Researcher: This site mixes greasy side chains with charged ones, so a binder has to cover hydrocarbon without stranding a charge away from water. The target is a Listeria PTS sugar transporter subunit IIA, or possibly one domain of it, and the binder is a nanobody.

The target sequence is: MRDLLIVTHGKFGEELIKSAAMIIGENESIHAISLMPEEGPTDLQQKIEQLIDQKPTLKDAIVMADLLGGTPCNVLLRMMDDHPNWAVYSGVNLPMILSFVNQQFLESEEDRIMADGKEGIVDIRVLKTSLLMDEDE

The starting nanobody is: QVQLVESGGGLVQAGGTLKLSCAASGSISRMNAMAWYRQAPGKQRELVASILKIGATNYADSVKGRFTISKDNAENTLYLRMNSLKPEDTAVYYCKAIRNIGGKLVNYWGQGTQVTVSS

Co-folded model of the target and the binder:
């Protein structure tokens, strides 16, 4: 089972992990690397490489970045040639992290991360209306 | 396409208990919400209880304290445990599931199971 690496502007990824832990408990397979305001792409790449040296399981990680076209995603794009087994997603959200944990718990080989991320975004007013309606749509 | 099939209905004396099941042909862990509705003859279908994906529940006032909605994601089954049944609980009970597919909420309905409460 692959570990999860989250790479974001600032500490967004770290806080996402803390929020996920409130729902599903702490998970040692989930890691975060932050691009700090004073850092550039080379700094970020070095931090990622150092973590992989300490945790070789990340050579085959599932990777999530915050923003397509942002520095975290662009650094990951350049590193993908050296990591052909990475699965890399942008637009990280809490449903995507919960999807990872569910796959890990069920020992499932089906990758639902992108689908669960999208499906977890719901117009809550529409959902409420659908539940309270007297008739089927 | 997800199919929902209700079971566990039947005839029961007032004060009795029934447990309804709604078996899904696919994963219920992906449903954003599931719910039980009921419809008595000549009346509009009404929401009885609902459960959100992460477990939050809601109940109609007429069944609070007597009915319990629950789900088992591993068995792809939604349940309604009905205690202290009354003749006014007599209805066809329907299972509903709601899932966000591609940004659009899709509704799935079961065929219904009859519950009859005799005095």
């Amino acid at each position: 089972m692959r570990d999860l690496l989250i790479v974001t502007h600032g500490k967004f990824g770290e806080e996402l992990i803390k929020s996920a832990a409130m729902i599903i408990g702490e998970n040692e397979s989930i890691h975060a690397i932050s691009l700090m305001p004073e850092e550039g792409p080379t700094d970020l790449q070095q931090k990622i490489e150092q973590l992989i040296d300490q945790k070789p399981t990340l050579k085959d990680a599932i990777v999530m970045a915050d923003l397509l076209g942002g520095t975290p995603c662009n650094v990951l794009l350049r590193m993908m040639d050296d990591h052909p087994n990475w699965a890399v997603y942008s637009g990280v959200n809490l449903p995507m992290i919960l999807s990872f944990v569910n796959q890990q718990f069920l020992e499932s080989e089906e990758d639902r991360i992108m689908a669960d991320g999208k499906e977890g975004i719901v117009d809550i007013r529409v959902l409420k209306t659908s539940l309270l309606m007297d008739e089927d749509e | 396409q997800v199919q929902l099939v209700e079971s566990g209905g039947g005839l029961v004396q007032a004060g009795g208990t029934l447990k309804l099941s709604c078996a899904a042909s696919g994963s219920i862990s992906r449903m954003n919400a599931m719910a039980w509705y009921r419809q008595a003859p000549g009346k509009q279908r009404e929401l009885v209880a609902s459960i959100l994906k992460i477990g939050a529940t809601n109940y109609a006032d007429s069944v609070k304290g007597r009915f319990t909605i629950s789900k088992d994601n591993a068995e792809n089954t939604l349940y309604l445990r009905m205690n202290s049944l009354k003749p006014e609980d007599t209805a066809v009970y329907y299972c509903k599931a709601i899932r966000n597919i591609g940004g659009k909420l899709v509704n799935y309905w079961g065929q219904g199971t009859q519950v009859t409460v005799s005095s």

Modeller: Every structure and binding effect here is a computed prediction, with no laboratory measurement behind it. Numbering runs sequentially along each chain, without an antibody scheme. Swaps are always in the binder, and each round is compared with the parent sequence, the best design so far.

Researcher: Take I to L at position 98 with R to F at position 99, in CDR3. Is that neutral for binding?

Modeller: The starting nanobody has no reliable placement on the target, so neither residue has known partners. The pair is predicted to be detrimental. The variant's placement is uncertain too, leaving no contacts to explain why.

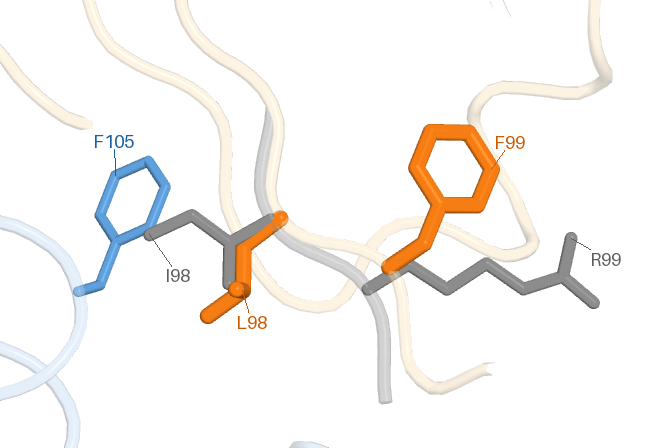
I to L at position 98 and R to F at position 99 near target F105, with the old binder laid onto the new pose, old side chains gray, new ones orange and target residues blue. The close-ups each come from a single predicted structure, whose polar contacts are dashed; a bond that most other predictions lack is treated as absent in the text.

Researcher: With A to I at position 33, in CDR1, does the nanobody hold on more tightly?

Modeller: A33 has no assignable contacts. The predicted grip loosens. Isoleucine adds greasy bulk, but no dependable pose emerges to show where it goes.

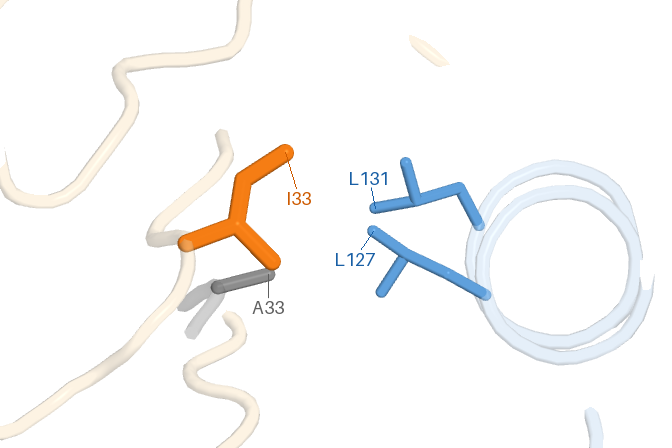
A to I at position 33, with target L127 and L131.

Researcher: What's the binding outcome of I to V at position 98 with R to N at position 99?

Modeller: The old residues' partners remain unknown. The prediction is a reduction, with the pose unresolved. Both pairs tried here remove a positive charge, but its role can't be separated from the change at 98.

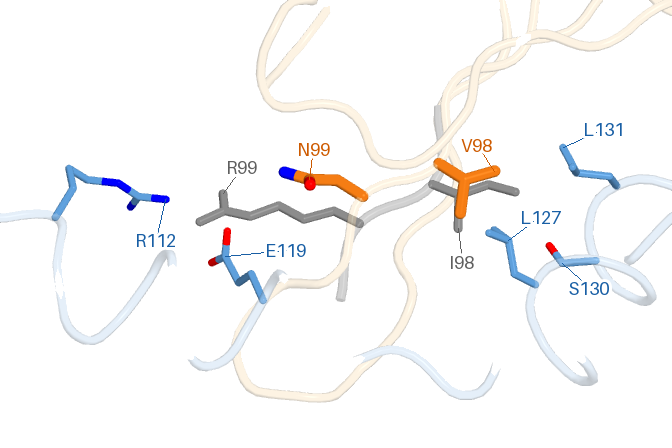
I to V at position 98 and R to N at position 99, with target R112, E119, L127, S130 and L131.

Researcher: Is the effect of A to E at position 33 positive, negative or null?

Modeller: The alanine's surroundings are still uncertain. The computed effect is negative. A carboxylate is costly to bury, but without a settled pose I can't say that happens here.

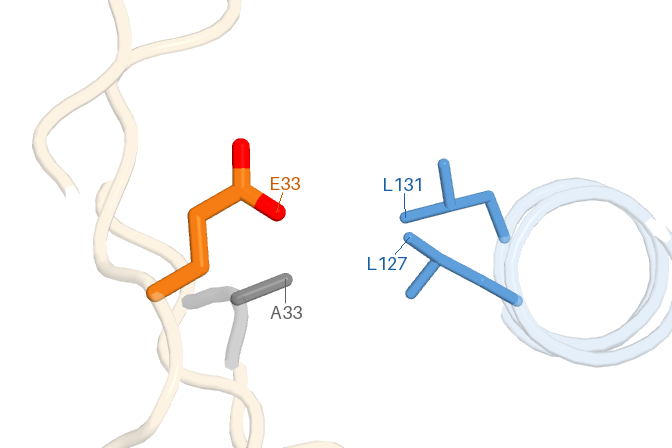
A to E at position 33, with target L127 and L131.

Researcher: Assess R to K at position 30, in CDR1, with L to F at position 52, in CDR2.

Modeller: Neither old residue can be placed against the target. The variant is expected to lose affinity. It keeps the charge at 30 and adds a ring at 52, and its docking stays too uncertain to implicate either.

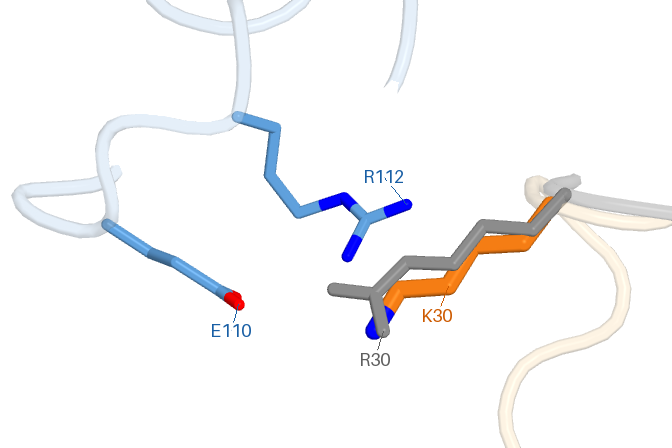
R to K at position 30, with target E110 and R112.

Researcher: Give me a call on R to A at position 30 with A to N at position 33: keep, cut or indifferent?

Modeller: Again, I have no trustworthy contacts for the originals. Cut; predicted binding worsens. Dropping the charge at 30 while making 33 polar yields no clear pose to interpret.

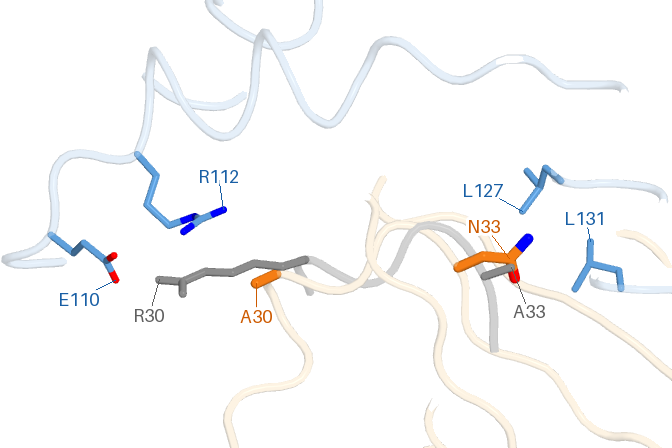
R to A at position 30 and A to N at position 33, with target E110, R112, L127 and L131.

Researcher: Is N to R at position 32, in CDR1, a neutral change?

Modeller: N32 has no established partner. The swap is modelled as detrimental. Arginine is longer and charged, but the complex remains too ill-defined to say which matters.

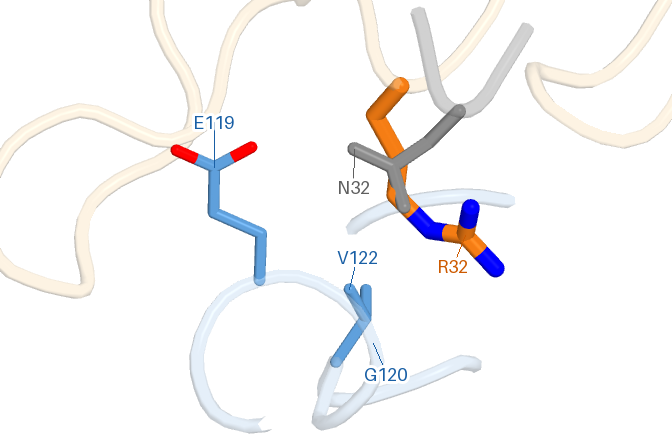
N to R at position 32, with target E119, G120 and V122.

Researcher: Does N to V at position 107, in CDR3, tighten the hold?

Modeller: What N107 touches is also unknown. The modelled hold weakens, and with no credible pose the cause is open. The starting nanobody is still the parent sequence.

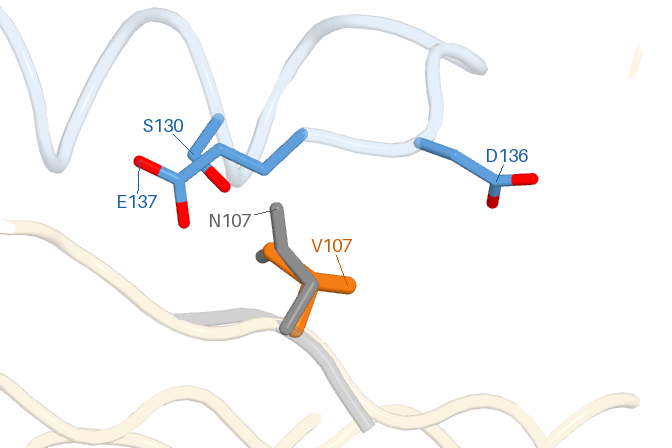
N to V at position 107, with target S130, D136 and E137.

Researcher: What comes of R to V at position 30?

Modeller: R30 has no defined contacts. The prediction is an improvement, and this becomes the parent sequence. The nanobody now settles into a pose, with V30 grazing target R112 and E119. Removing a positive charge near R112 may relieve repulsion. That would fit the lysine result, though the alanine variant also loses the charge and fares worse; both carry a second swap.

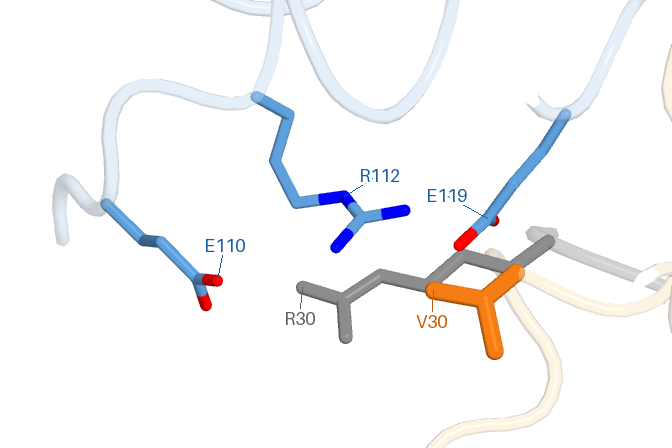
R to V at position 30, with target E110, R112 and E119.

Researcher: Is N to A at position 100, in CDR3, positive, negative or null?

Modeller: N100 hydrogen-bonds to the backbone of target E119 and I121 and rests against E119 and V122. The predicted effect is negative. Alanine only brushes E119 and V122. Its methyl group cannot replace the amide's hydrogen bonds, which probably costs this parent sequence some support.

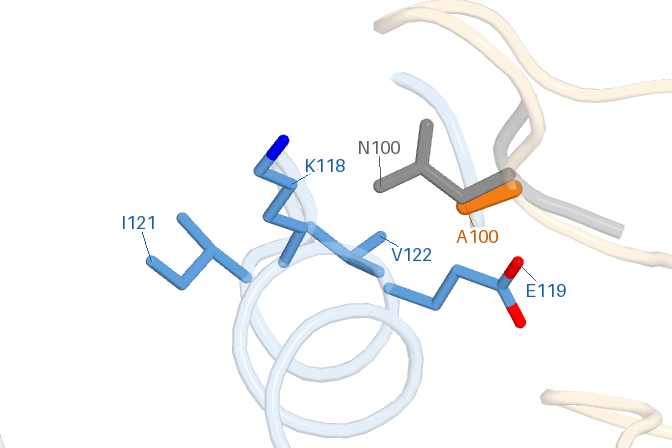
N to A at position 100, with target K118, E119, I121 and V122.

Researcher: Is K to Y at position 53, in CDR2, with N to I at position 107 likely to gain or lose affinity?

Modeller: K53 forms a salt bridge with target D116, while lying near the like-charged R112. N107 skims target S130 and E137. The prediction is a large loss, and the pose becomes unreliable. Tyrosine cannot replace the salt bridge, a plausible cause, but a greasy residue at 107 also fares worse on its own earlier.

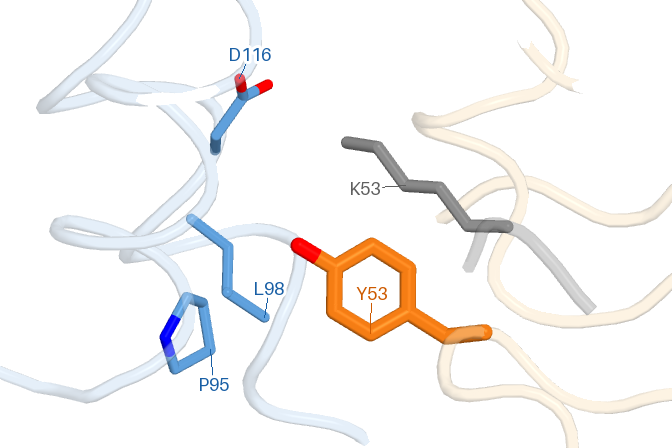
K to Y at position 53, with target P95, L98 and D116.

Researcher: Keep, cut or indifferent on L to Y at position 52?

Modeller: L52 makes no consistent contact with the target. Keep; computed binding improves, giving a new parent sequence. Y52 lies against target L127, so the larger side chain may reach hydrocarbon that leucine misses. The earlier phenylalanine comes with another swap in an unsettled design, so it doesn't show that the hydroxyl matters.

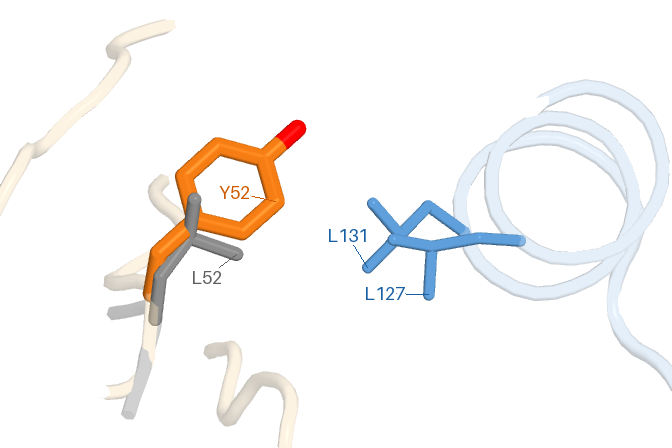
L to Y at position 52, with target L127 and L131.

Researcher: Is K to R at position 96 with G to D at position 102, both in CDR3, neutral?

Modeller: K96 hydrogen-bonds to the backbone of target S130, and G102 has no lasting contact. The pair is predicted to be beneficial, and both carry forward. R96 keeps that bond and also engages the serine's side chain, while D102 finds no regular partner. Arginine's broad array of donors may explain the gain, though neither swap is tested alone.

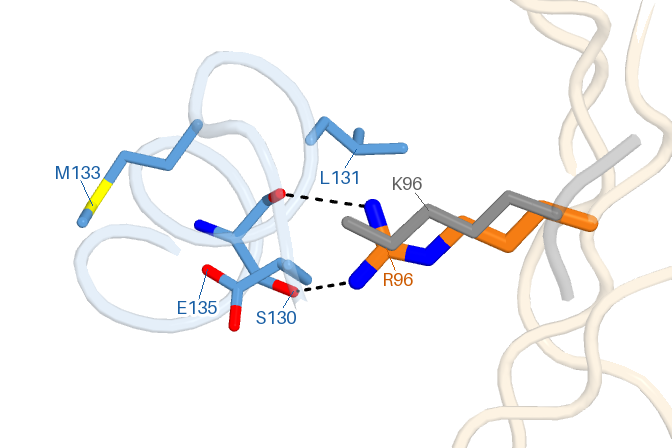
K to R at position 96, with target S130, L131, M133 and E135.

Researcher: Does A to F at position 56, in CDR2, give a firmer grip?

Modeller: A56 has no steady partner on the target. The predicted grip loosens greatly. F56 has none either, so the contacts don't explain it. The ring might disturb the loop itself.

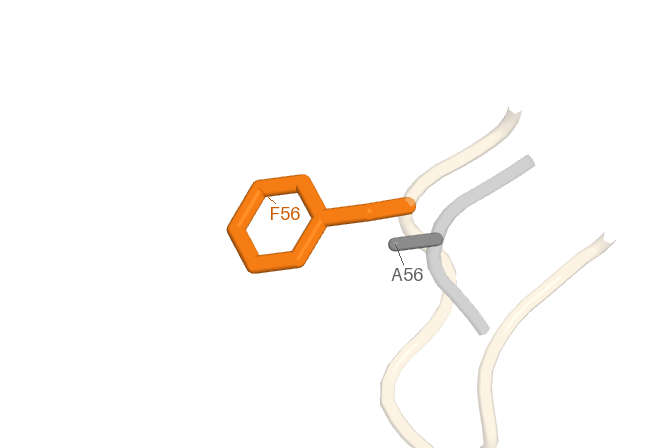
A to F at position 56, with no target residue close enough to draw.

Researcher: What's the outcome of N to D at position 107?

Modeller: N107 lightly touches target S130 and E137. No meaningful shift is predicted, so the parent sequence stands. D107 brushes only S130. Elsewhere, binder Y37, R45 and W109 gain packing on target M133, while R45 loses its salt bridge to D134. Those changes may offset each other.

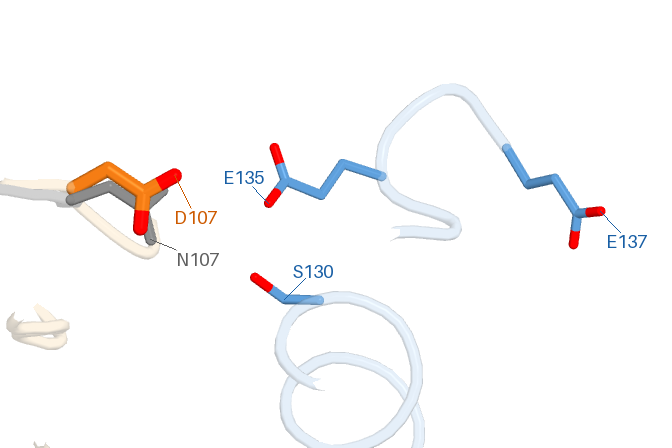
N to D at position 107, with target S130, E135 and E137.

Researcher: Is Y to D at position 52 positive, negative or null?

Modeller: In the current parent sequence, Y52 just grazes target L127 and L131. The computed effect is strongly negative, and the pose is no longer dependable. Even that light contact puts the position beside hydrocarbon, where a carboxylate would likely shed water without gaining a partner.

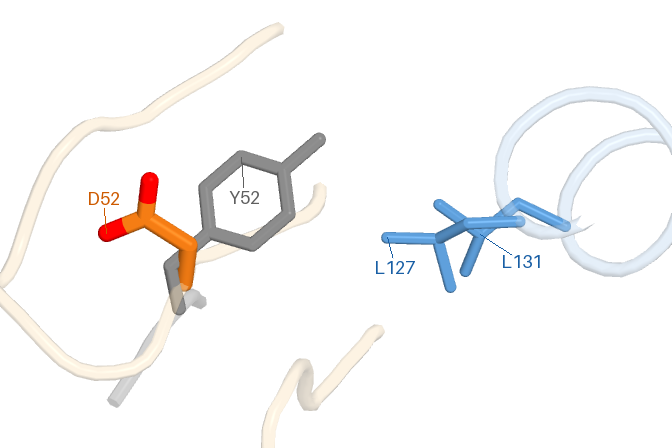
Y to D at position 52, with target L127 and L131.

Researcher: Assess N to Q at position 32 with A to V at position 33.

Modeller: N32 hydrogen-bonds to the backbone of target E119, and A33 makes no persistent contact. The variant is expected to gain affinity and becomes the parent sequence. Q32 preserves the bond and V33 nestles against target L127, although binder V30 loses packing on R112. Valine may fill a small gap, but the swaps aren't separated. Isoleucine's earlier loss, in a different background, warns that more bulk need not help.

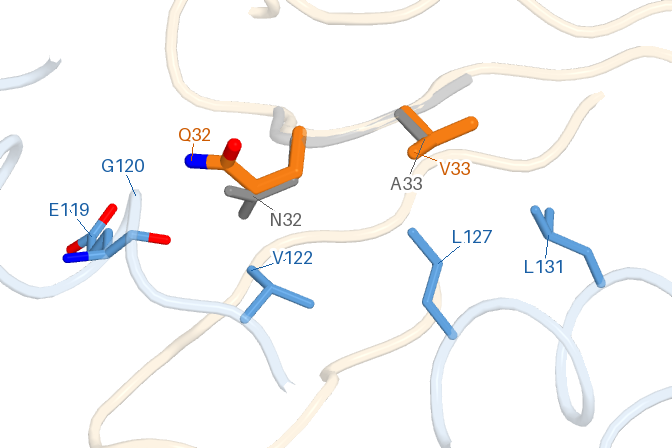
N to Q at position 32 and A to V at position 33, with target E119, G120, V122, L127 and L131.

Researcher: What's your call on T to K at position 57, in CDR2, with N to A at position 100?

Modeller: T57 has no stable contact, while N100 still bonds to the backbone of target E119 and I121 and leans on E119 and V122. Indifferent; predicted binding is flat, and neither swap is kept. K57 finds no partner, A100 retains only packing on E119, and binder V30 regains R112. Since alanine alone is detrimental earlier, the lysine or the changed background may compensate.

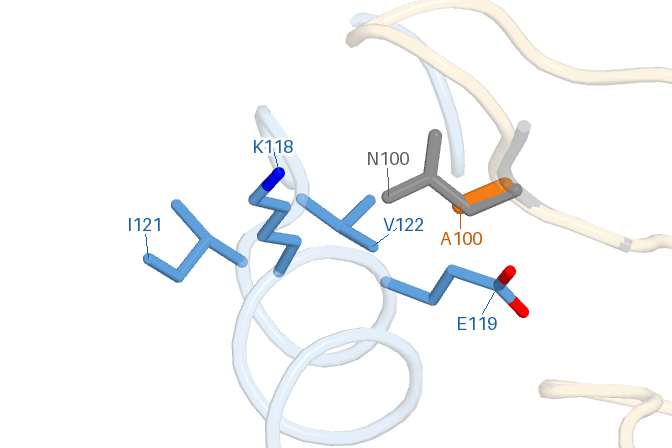
N to A at position 100, with target K118, E119, I121 and V122.

Researcher: Which design comes out best overall?

Modeller: The one carrying V30, Q32, V33, Y52, R96 and D102. It is predicted to bind far better than the start, with a confidently modelled interface.

Its sequence is: QVQLVESGGGLVQAGGTLKLSCAASGSISVMQVMAWYRQAPGKQRELVASIYKIGATNYADSVKGRFTISKDNAENTLYLRMNSLKPEDTAVYYCRAIRNIDGKLVNYWGQGTQVTVSS

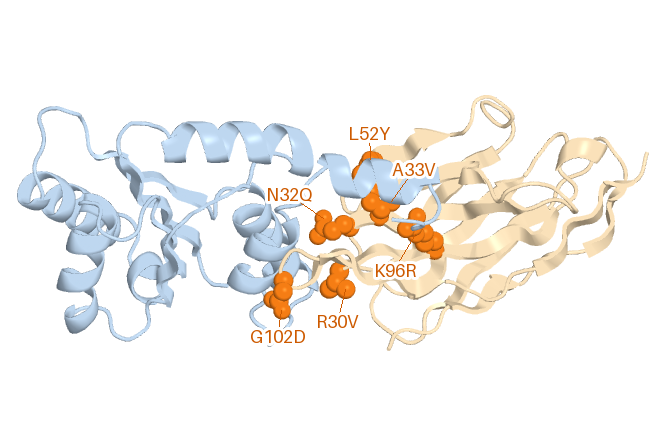
The whole final complex, with the target pale blue, the binder pale orange and side chains that differ from the start as orange spheres.

Researcher: So what does this target want from a binder?

Modeller: The predictions favor hydrophobic cover for its helical patch: binder V33, I98 and L105 all meet target L127, with I98 also on L131 and L105 on V126. Tyrosine is favored at 52 and valine at 30, though neither is a firm contact in the final model.

Around that patch, they favor hydrogen-bond donors. The amides Q32 and N100 reach the target backbone at E119, and N100 also at I121, although that asparagine's value depends on context. R96 engages target S130, and framework Y37 the backbone of L131. Positive side chains pair with the target's acids: K53 with D116, R99 with E119 and framework R45 with D134. None of those salt bridges is tested in isolation.

The predictions argue against acids at 33 or 52, a large ring at 56, arginine at 32, greasy residues at 107 and, more tentatively, a positive charge at 30 near target R112.